# Nanobody variants against a RimI-like acetylase

The target is a bacterial ribosomal protein S18 acetylase RimI-like enzyme.

Target sequence: MHDHVTTGFALRPARLDDIDGIFHVRTSVRENALSLDALAALGITPASIAQMVQDAPCAWVACDGPTVVGFSMVDLDEGALFAAFVLPSHEGRGIGKALVAPAEHALFARHPVAWLETARGSRAEGFYRRLGWGQASDIGGGDIRLEKQRP

Starting nanobody, numbered sequentially along its chain: EVQLVESGGGLVEAGGSLRLSCVASGLTSSLKFMAWFRQVPGQEREFVSHITVEGGATYYADSVKGRFTISRDNAKNAMYLQMNELKPDDTAVYYCAANDKYILRIRSESRYNFWGQGTQVTVSS

Predicted starting complex, target first:
Amino acid sequence: MHDHVTTGFALRPARLDDIDGIFHVRTSVRENALSLDALAALGITPASIAQMVQDAPCAWVACDGPTVVGFSMVDLDEGALFAAFVLPSHEGRGIGKALVAPAEHALFARHPVAWLETARGSRAEGFYRRLGWGQASDIGGGDIRLEKQRP
Amino acid sequence: EVQLVESGGGLVEAGGSLRLSCVASGLTSSLKFMAWFRQVPGQEREFVSHITVEGGATYYADSVKGRFTISRDNAKNAMYLQMNELKPDDTAVYYCAANDKYILRIRSESRYNFWGQGTQVTVSS
């Protein structure tokens, strides 16, 4: 039995105790940052995210000890990767890739094609393309849709 | 079951104003979000604006921000869209939409499960 990595991160499904940490990550990123008020105007609130987490296995967290340092989330009905964010302090450690893996698995359990939306030319676009997302189409406003086929 | 009925469409000259109404009936106590979409024949429906039932938080497509105002009257189960500074490009059928669950993608028509029949807005140049 090999030793557990003591300086790594733990990856697991999100629980209701993680909601505050998820919002902390979401409001602390440098790219595509949104305030709590901006999120609320989009219908993204602790109550709405808590309800979604209760209703389906749609979100994952990366934890450094007790601290949520990243999360991912999917829209299972639509077949979309909705979010993948990592705290700036924890970037460059493969956490984003680790968060997207279970999200893709969940999406492909229900859909032969998954999709996401991101800004054209962004770091996020480059990240997703390296993970095999492609078949870009223009959706206006400087945004693109990327797709991935079930492996 | 929720039924939505739009009204207030019509013909208006460019630069004019129009106010759309949407009245909800049926099992309305569970509604979380209401929205306006619009559609030009042969094109996909386009998101216009959204309002939360609780709290009244609003969101607007960039193309209408500053010109359109969404509001709601809880007592009447009605939603309104005040459209000012209308342009020919605003010509479309306007649809009222609603949802009884929290949703992540308020701009996606597939996330709304109750729809009205639509009301025509025509803006002449």

Every structure here is predicted, and every binding outcome is computed from those structures rather than measured.

## A57->V/R111->N

Binder A57 in CDR2 grazes target A40 and A41. Binder R111 in CDR3 forms salt bridges with target D75 and D77 and rests against E78. How do valine and asparagine fare in their places?

Result: The variant ranks worse than the start and has no reliable pose. Losing a positive charge beside acidic residues may matter, but so may the bulkier valine.

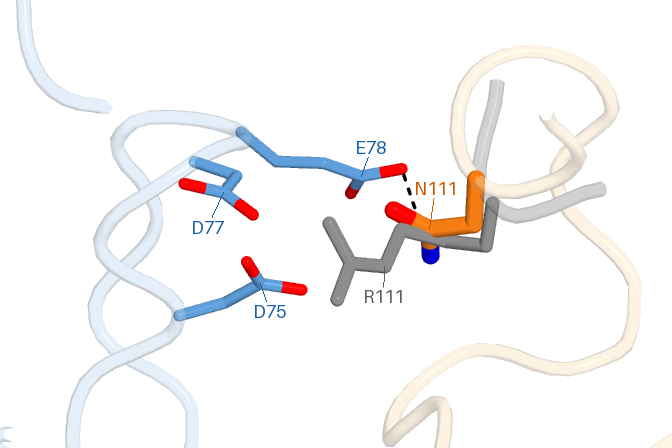
R111->N near target D75, D77 and E78, with the old side chain gray, the new one orange and target residues blue. Dashes in these pictures mark polar contacts in a single prediction; some don't hold up in repeat predictions, and the text doesn't count them.

## Y59->P/Y102->W/I106->R

Binder Y59 (CDR2) and I106 (CDR3) lean on target L42, while binder Y102 (CDR3) lies against S48 and Q51 on a target helix. What follows from replacing all three?

Result: Predicted affinity is lower than for the start, and the placement is uncertain. Proline and arginine may be poor partners for the nonpolar target L42, though tryptophan could also contribute.

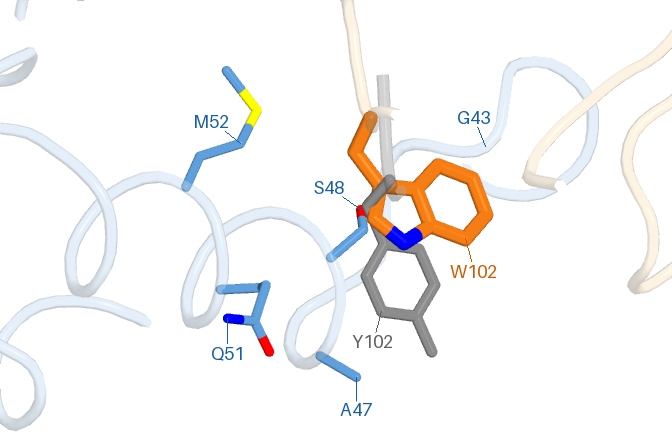
Y102->W near target S48, Q51 and M52.

## Y59->V/I103->W/L104->Y

Binder Y59 contacts target L42. In CDR3, I103 brushes target G43 and M52, and binder L104 nestles against target M73, F82 and M52. What if position 59 shrinks while the other two become aromatic?

Result: This variant underperforms the start in silico, with no dependable pose. The rings may crowd the hydrophobic patch, or valine may fall short of target L42.

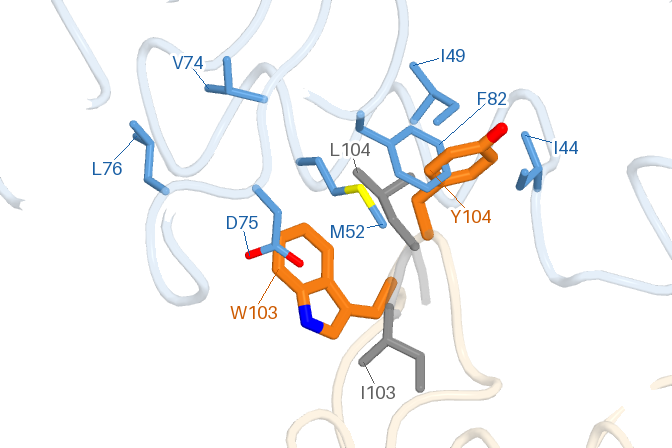
L104->Y and I103->W laid onto the earlier design's pose, near target I44, M52 and F82.

## S108->R

Binder S108 in CDR3 only just reaches target E78. What does a long, positive side chain do here?

Result: The replacement is predicted to stabilize the complex and is carried forward. R108 forms a salt bridge with E117 on a target strand, a likely source of the gain, since serine has neither the reach nor the charge. Elsewhere, binder A57 and Y102 settle against target A40 and M52, respectively, while binder L104 loses target M73.

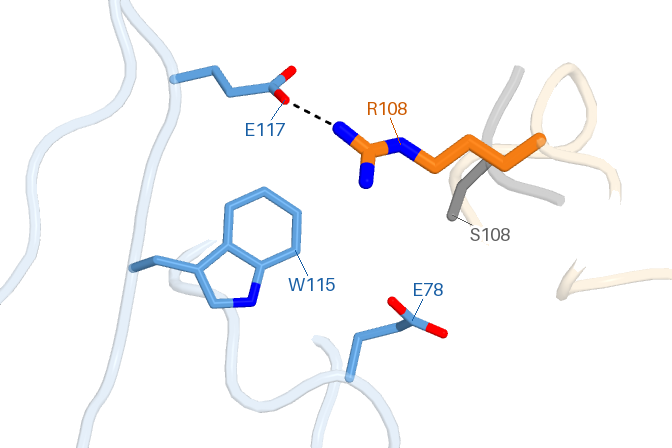
S108->R with target E78, W115 and E117.

## T52->V/R105->F/R111->Q

Binder T52 in CDR2 skims target A40 and G43. In CDR3, R105 lies on target W115 and pairs with E117, while binder R111 now bridges to target D75 and E78. How does a less charged variant compare?

Result: It ranks better and becomes the best design so far. F105 fits against target D75, A80, F82 and W115, and binder Q111 hydrogen-bonds to target D75 and E78. Binder V52 stays peripheral. A ring plausibly suits this largely nonpolar strand surface, although no replacement is isolated. The gain comes despite some lost packing on the target helices and binder R108 nearing the positive target R145.

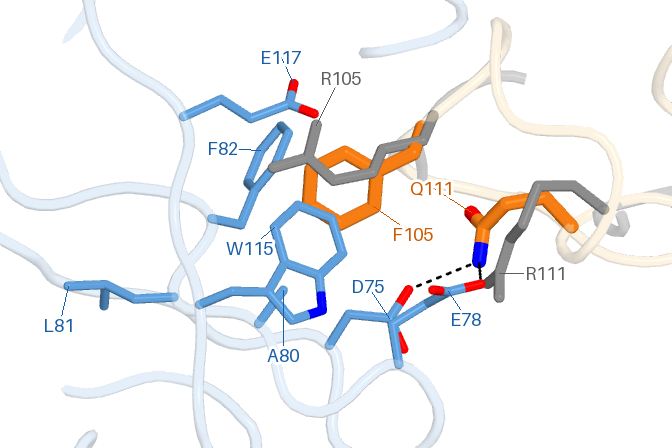
R105->F and R111->Q with target D75, E78, F82 and W115.

## T58->Y

Binder T58 in CDR2 makes only glancing contact with target A41. Does a larger, aromatic residue matter?

Result: Predicted affinity is essentially unchanged, and the replacement is not kept. Tyrosine engages target A41 just as lightly, which probably explains the tie.

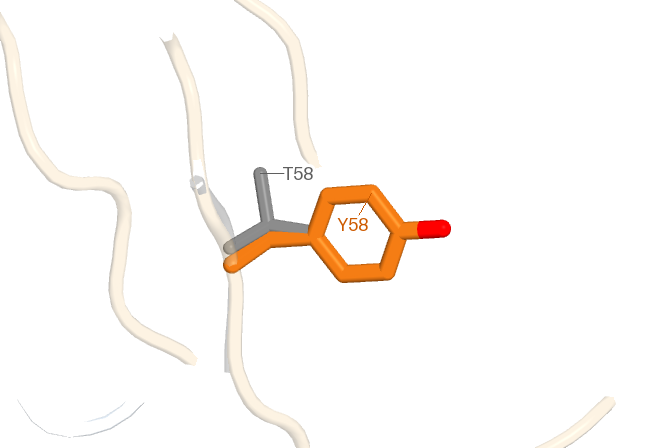
T58->Y, with no target residue close enough to draw.

## Y102->R

Binder Y102 lies along target S48 and Q51. How does arginine serve at this helix?

Result: The variant ranks far worse than the best design so far. R102 touches target M52 and forms a salt bridge with D55, and binder R107 pairs with target D143. However, binder R108 loses a salt bridge to target E78, and binder Q111 its hydrogen bond to target D75. The new charge pairs apparently cannot make up for the lost ring packing and the disturbed loop.

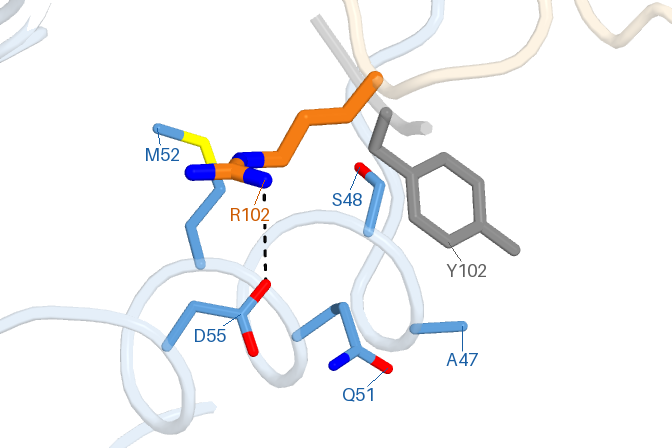
Y102->R with target S48, Q51, M52 and D55.

## Y102->Q/R107->H/S110->I

In the binder's CDR3, Y102 covers target S48 and Q51, R107 has no lasting partner, and S110 hydrogen-bonds to target E78. What is the net effect of these replacements?

Result: The set is computed to be unfavorable. Q102 hydrogen-bonds to target S48 and the G43 backbone and touches M52. Binder H107 bonds to target E117, and binder H50 meets target L42. Isoleucine, however, cannot keep serine's hydrogen bond, and that loss or the missing tyrosine ring may outweigh the additions.

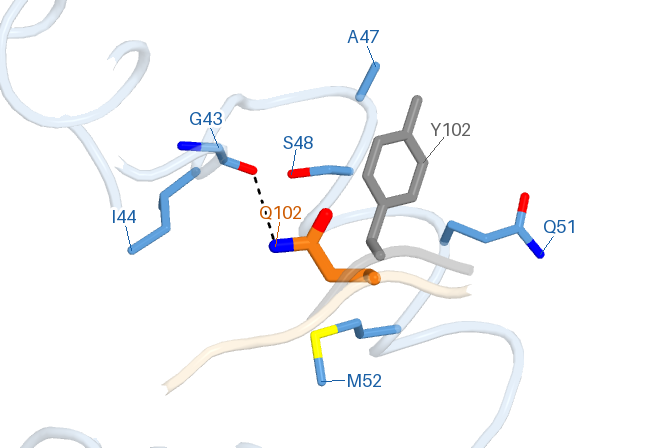
Y102->Q with target G43, S48 and M52.

## F105->P/I106->K

Binder F105 sits against target D75, A80, F82 and W115, and its neighbor I106 against target L42. Can proline and lysine fill these roles?

Result: Predicted affinity is much lower, and no trustworthy pose emerges. Proline removes the aromatic surface and constrains the backbone, while lysine brings charge to a nonpolar contact. Either could be responsible.

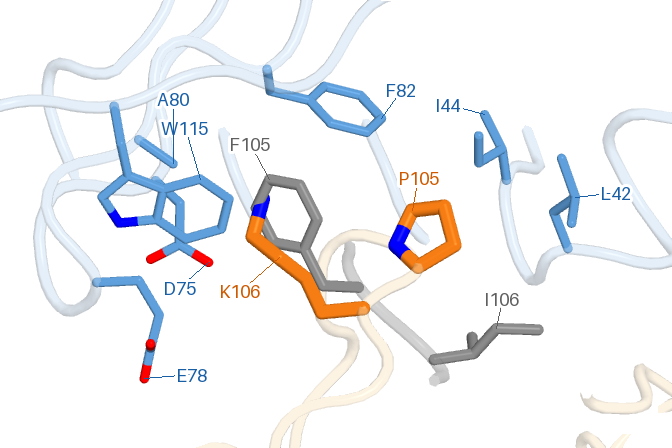
F105->P/I106->K near target L42, F82 and W115.

## F105->I/Q111->H

Binder F105 occupies the patch around target F82 and W115, and binder Q111 hydrogen-bonds to target D75 and E78. What if one stays hydrophobic and the other polar, but their shapes change?

Result: The variant underperforms by a wide margin in silico and cannot be placed with confidence. Branched isoleucine may not match a flat ring's fit, or histidine may miss glutamine's bonding geometry.

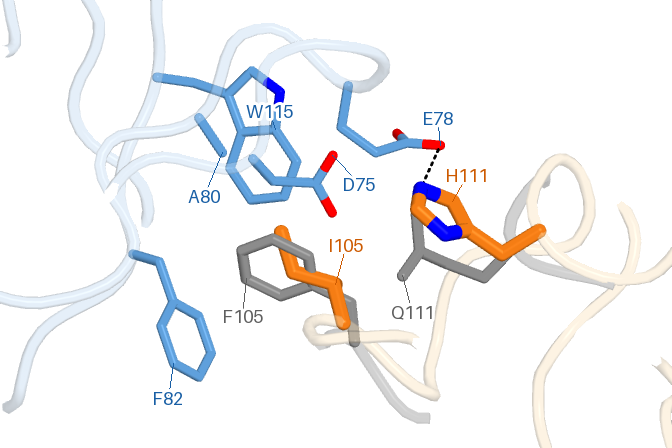
F105->I/Q111->H near target D75, E78, F82 and W115.

## Y59->P/I103->T

Binder Y59 rests on target L42, and binder I103 lightly meets target G43 and M52. How do smaller residues compare?

Result: They are predicted to destabilize the complex greatly. P59 merely grazes target A41, and binder T103 has no persistent contact. The links from binder R108 to target E78 and from binder Q111 to target D75 also disappear, suggesting that one or both old residues help position CDR3.

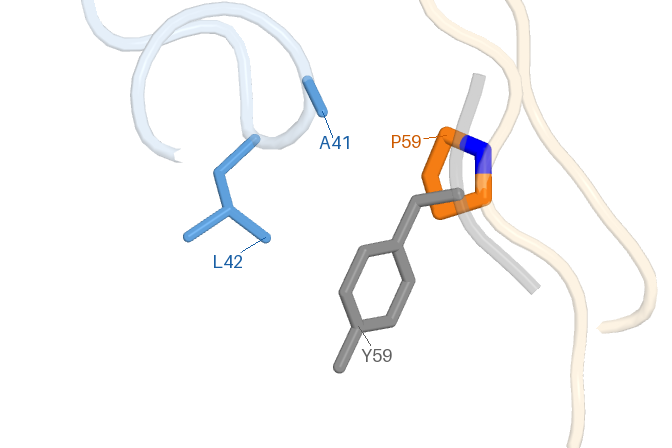
Y59->P with target A41 and L42.

## T58->Y/N99->V

Binder T58 skims target A41, while N99 in CDR3 makes no regular target contact. What happens when the tyrosine is paired with valine at 99?

Result: The pair outperforms the best design so far in silico, and both are kept. Y58 still only skims the target and V99 stays clear, so contacts do not explain the gain. Since T58->Y alone is neutral, valine seems to matter, by itself or with tyrosine, perhaps by shaping the loop.

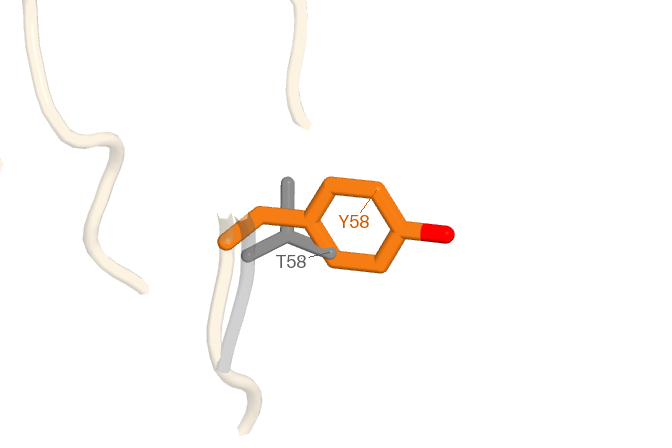
T58->Y, with no target residue within drawing distance.

## Y58->T/F105->R/R108->S

Binder Y58 brushes target A41, and binder F105 covers the patch around target F82. Binder R108 pairs with target E78 and lies on W115, near R145. What does restoring these positions' starting residues do?

Result: The variant ranks worse. R105 bridges to target E78 and retains W115 but gives up D75, A80 and F82. Binder S108 loses touch with the target, and binder Q111 releases target E78. This fits the earlier gains with F105 and R108, without separating them.

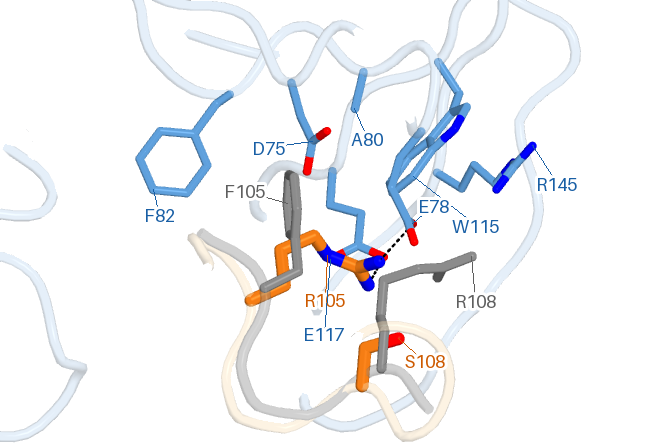
F105->R and R108->S with target E78, F82, W115 and E117.

## F33->G/V53->W/R107->K

Binder F33 in CDR1 presses against target G43. Binder V53 (CDR2) and R107 (CDR3) have no consistent target partners. How does this combination rank?

Result: Predicted affinity is higher, and all three are carried forward. None of the new residues holds a target contact. Binder Y59 gains packing against target A41, while binder H50 loses a hydrogen bond to that residue's backbone. These shifts leave the improvement unexplained.

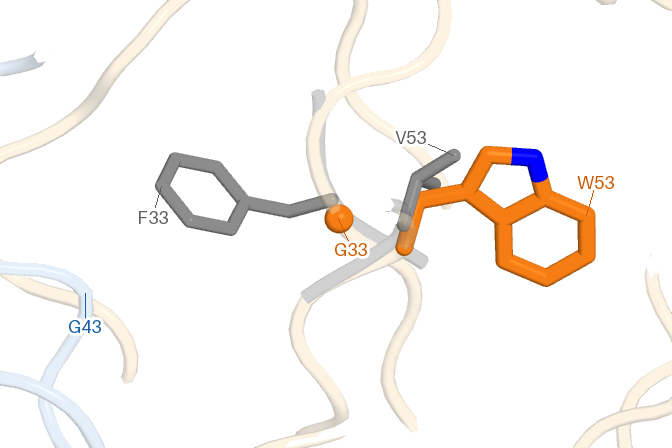
F33->G and V53->W with target G43.

## I103->G/F105->S

Binder I103 lightly contacts target G43, I44 and M52, while binder F105 lies against target D75, A80, F82 and W115. What comes of trimming both?

Result: The change is computed to be highly unfavorable. G103 is out of contact and S105 scarcely reaches target D75. Uncovering the aromatic patch is a likely cost, and glycine may also loosen the loop.

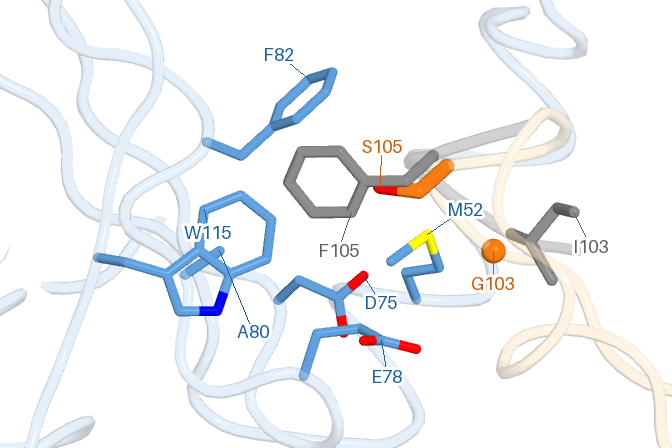
F105->S and I103->G with target M52, D75, F82 and W115.

## L104->A

Binder L104 fits among target M52, M73, D75 and F82. How does a methyl group do in its place?

Result: This single replacement ranks far worse. A104 keeps only target F82, and new packing of binder A57 on target A40 does not compensate. Leucine's bulk appears necessary to fill this mostly hydrophobic site.

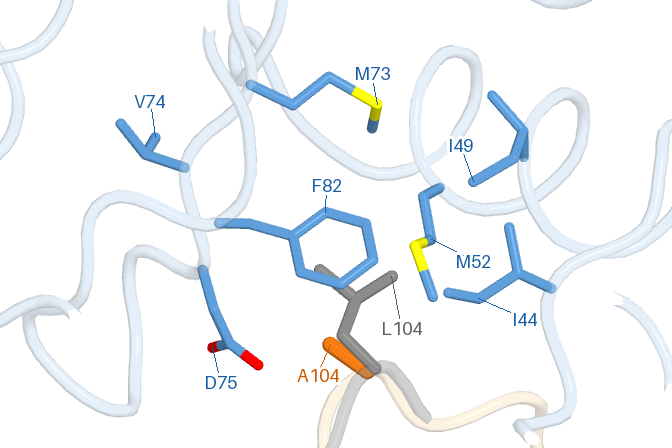
L104->A with target M52, M73, D75 and F82.

## D100->R/Q111->R

Binder D100 in CDR3 has no stable target contact, and binder Q111 hydrogen-bonds to target D75 and E78. What does added positive charge do near this acidic surface?

Result: Predicted affinity falls sharply, and the pose is unresolved. Because R111 forms salt bridges in earlier designs, suspicion falls on R100 or on the combined charge in an already basic loop, though neither replacement is tested alone.

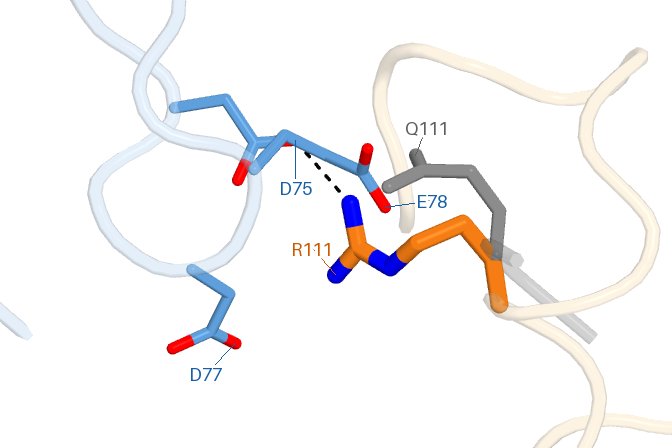
Q111->R near target D75, D77 and E78.

## The final design and what the target favors

The overall best is the variant from F33->G/V53->W/R107->K, which also carries T52->V/T58->Y/N99->V/R105->F/S108->R/R111->Q. It ranks far better than the start, and its interface is predicted with confidence.

Final sequence: EVQLVESGGGLVEAGGSLRLSCVASGLTSSLKGMAWFRQVPGQEREFVSHIVWEGGAYYYADSVKGRFTISRDNAKNAMYLQMNELKPDDTAVYYCAAVDKYILFIKRESQYNFWGQGTQVTVSS

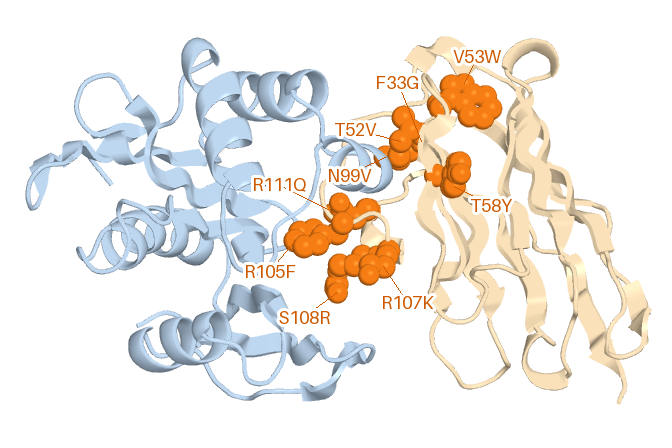
The final complex, with the target pale blue, the binder pale orange and side chains that differ from the start as orange spheres.

The predictions favor an interface carried by CDR3, with a hydrophobic center: leucine at 104 against target M52, M73 and F82, and phenylalanine at 105 against target A80, F82 and W115. Along the helices, they favor binder Y102 on target S48 and Q51, and binder Y59 and I106 on target L42.

At the acidic edge, they favor arginine at 108, reaching target E78 and E117. Binder S110 hydrogen-bonds to target E78, and binder Q111 to target D75 and E78. Binder K101, never varied, pairs with target D77.

Single replacements argue against alanine at 104 and arginine at 102. Combined ones argue, less directly, against losing the rings at 59 and 105, charging 106, replacing I103, or adding arginines at 100 and 111 together. Extra salt bridges and hydrogen bonds do not reliably raise predicted affinity when they come at the expense of existing packing.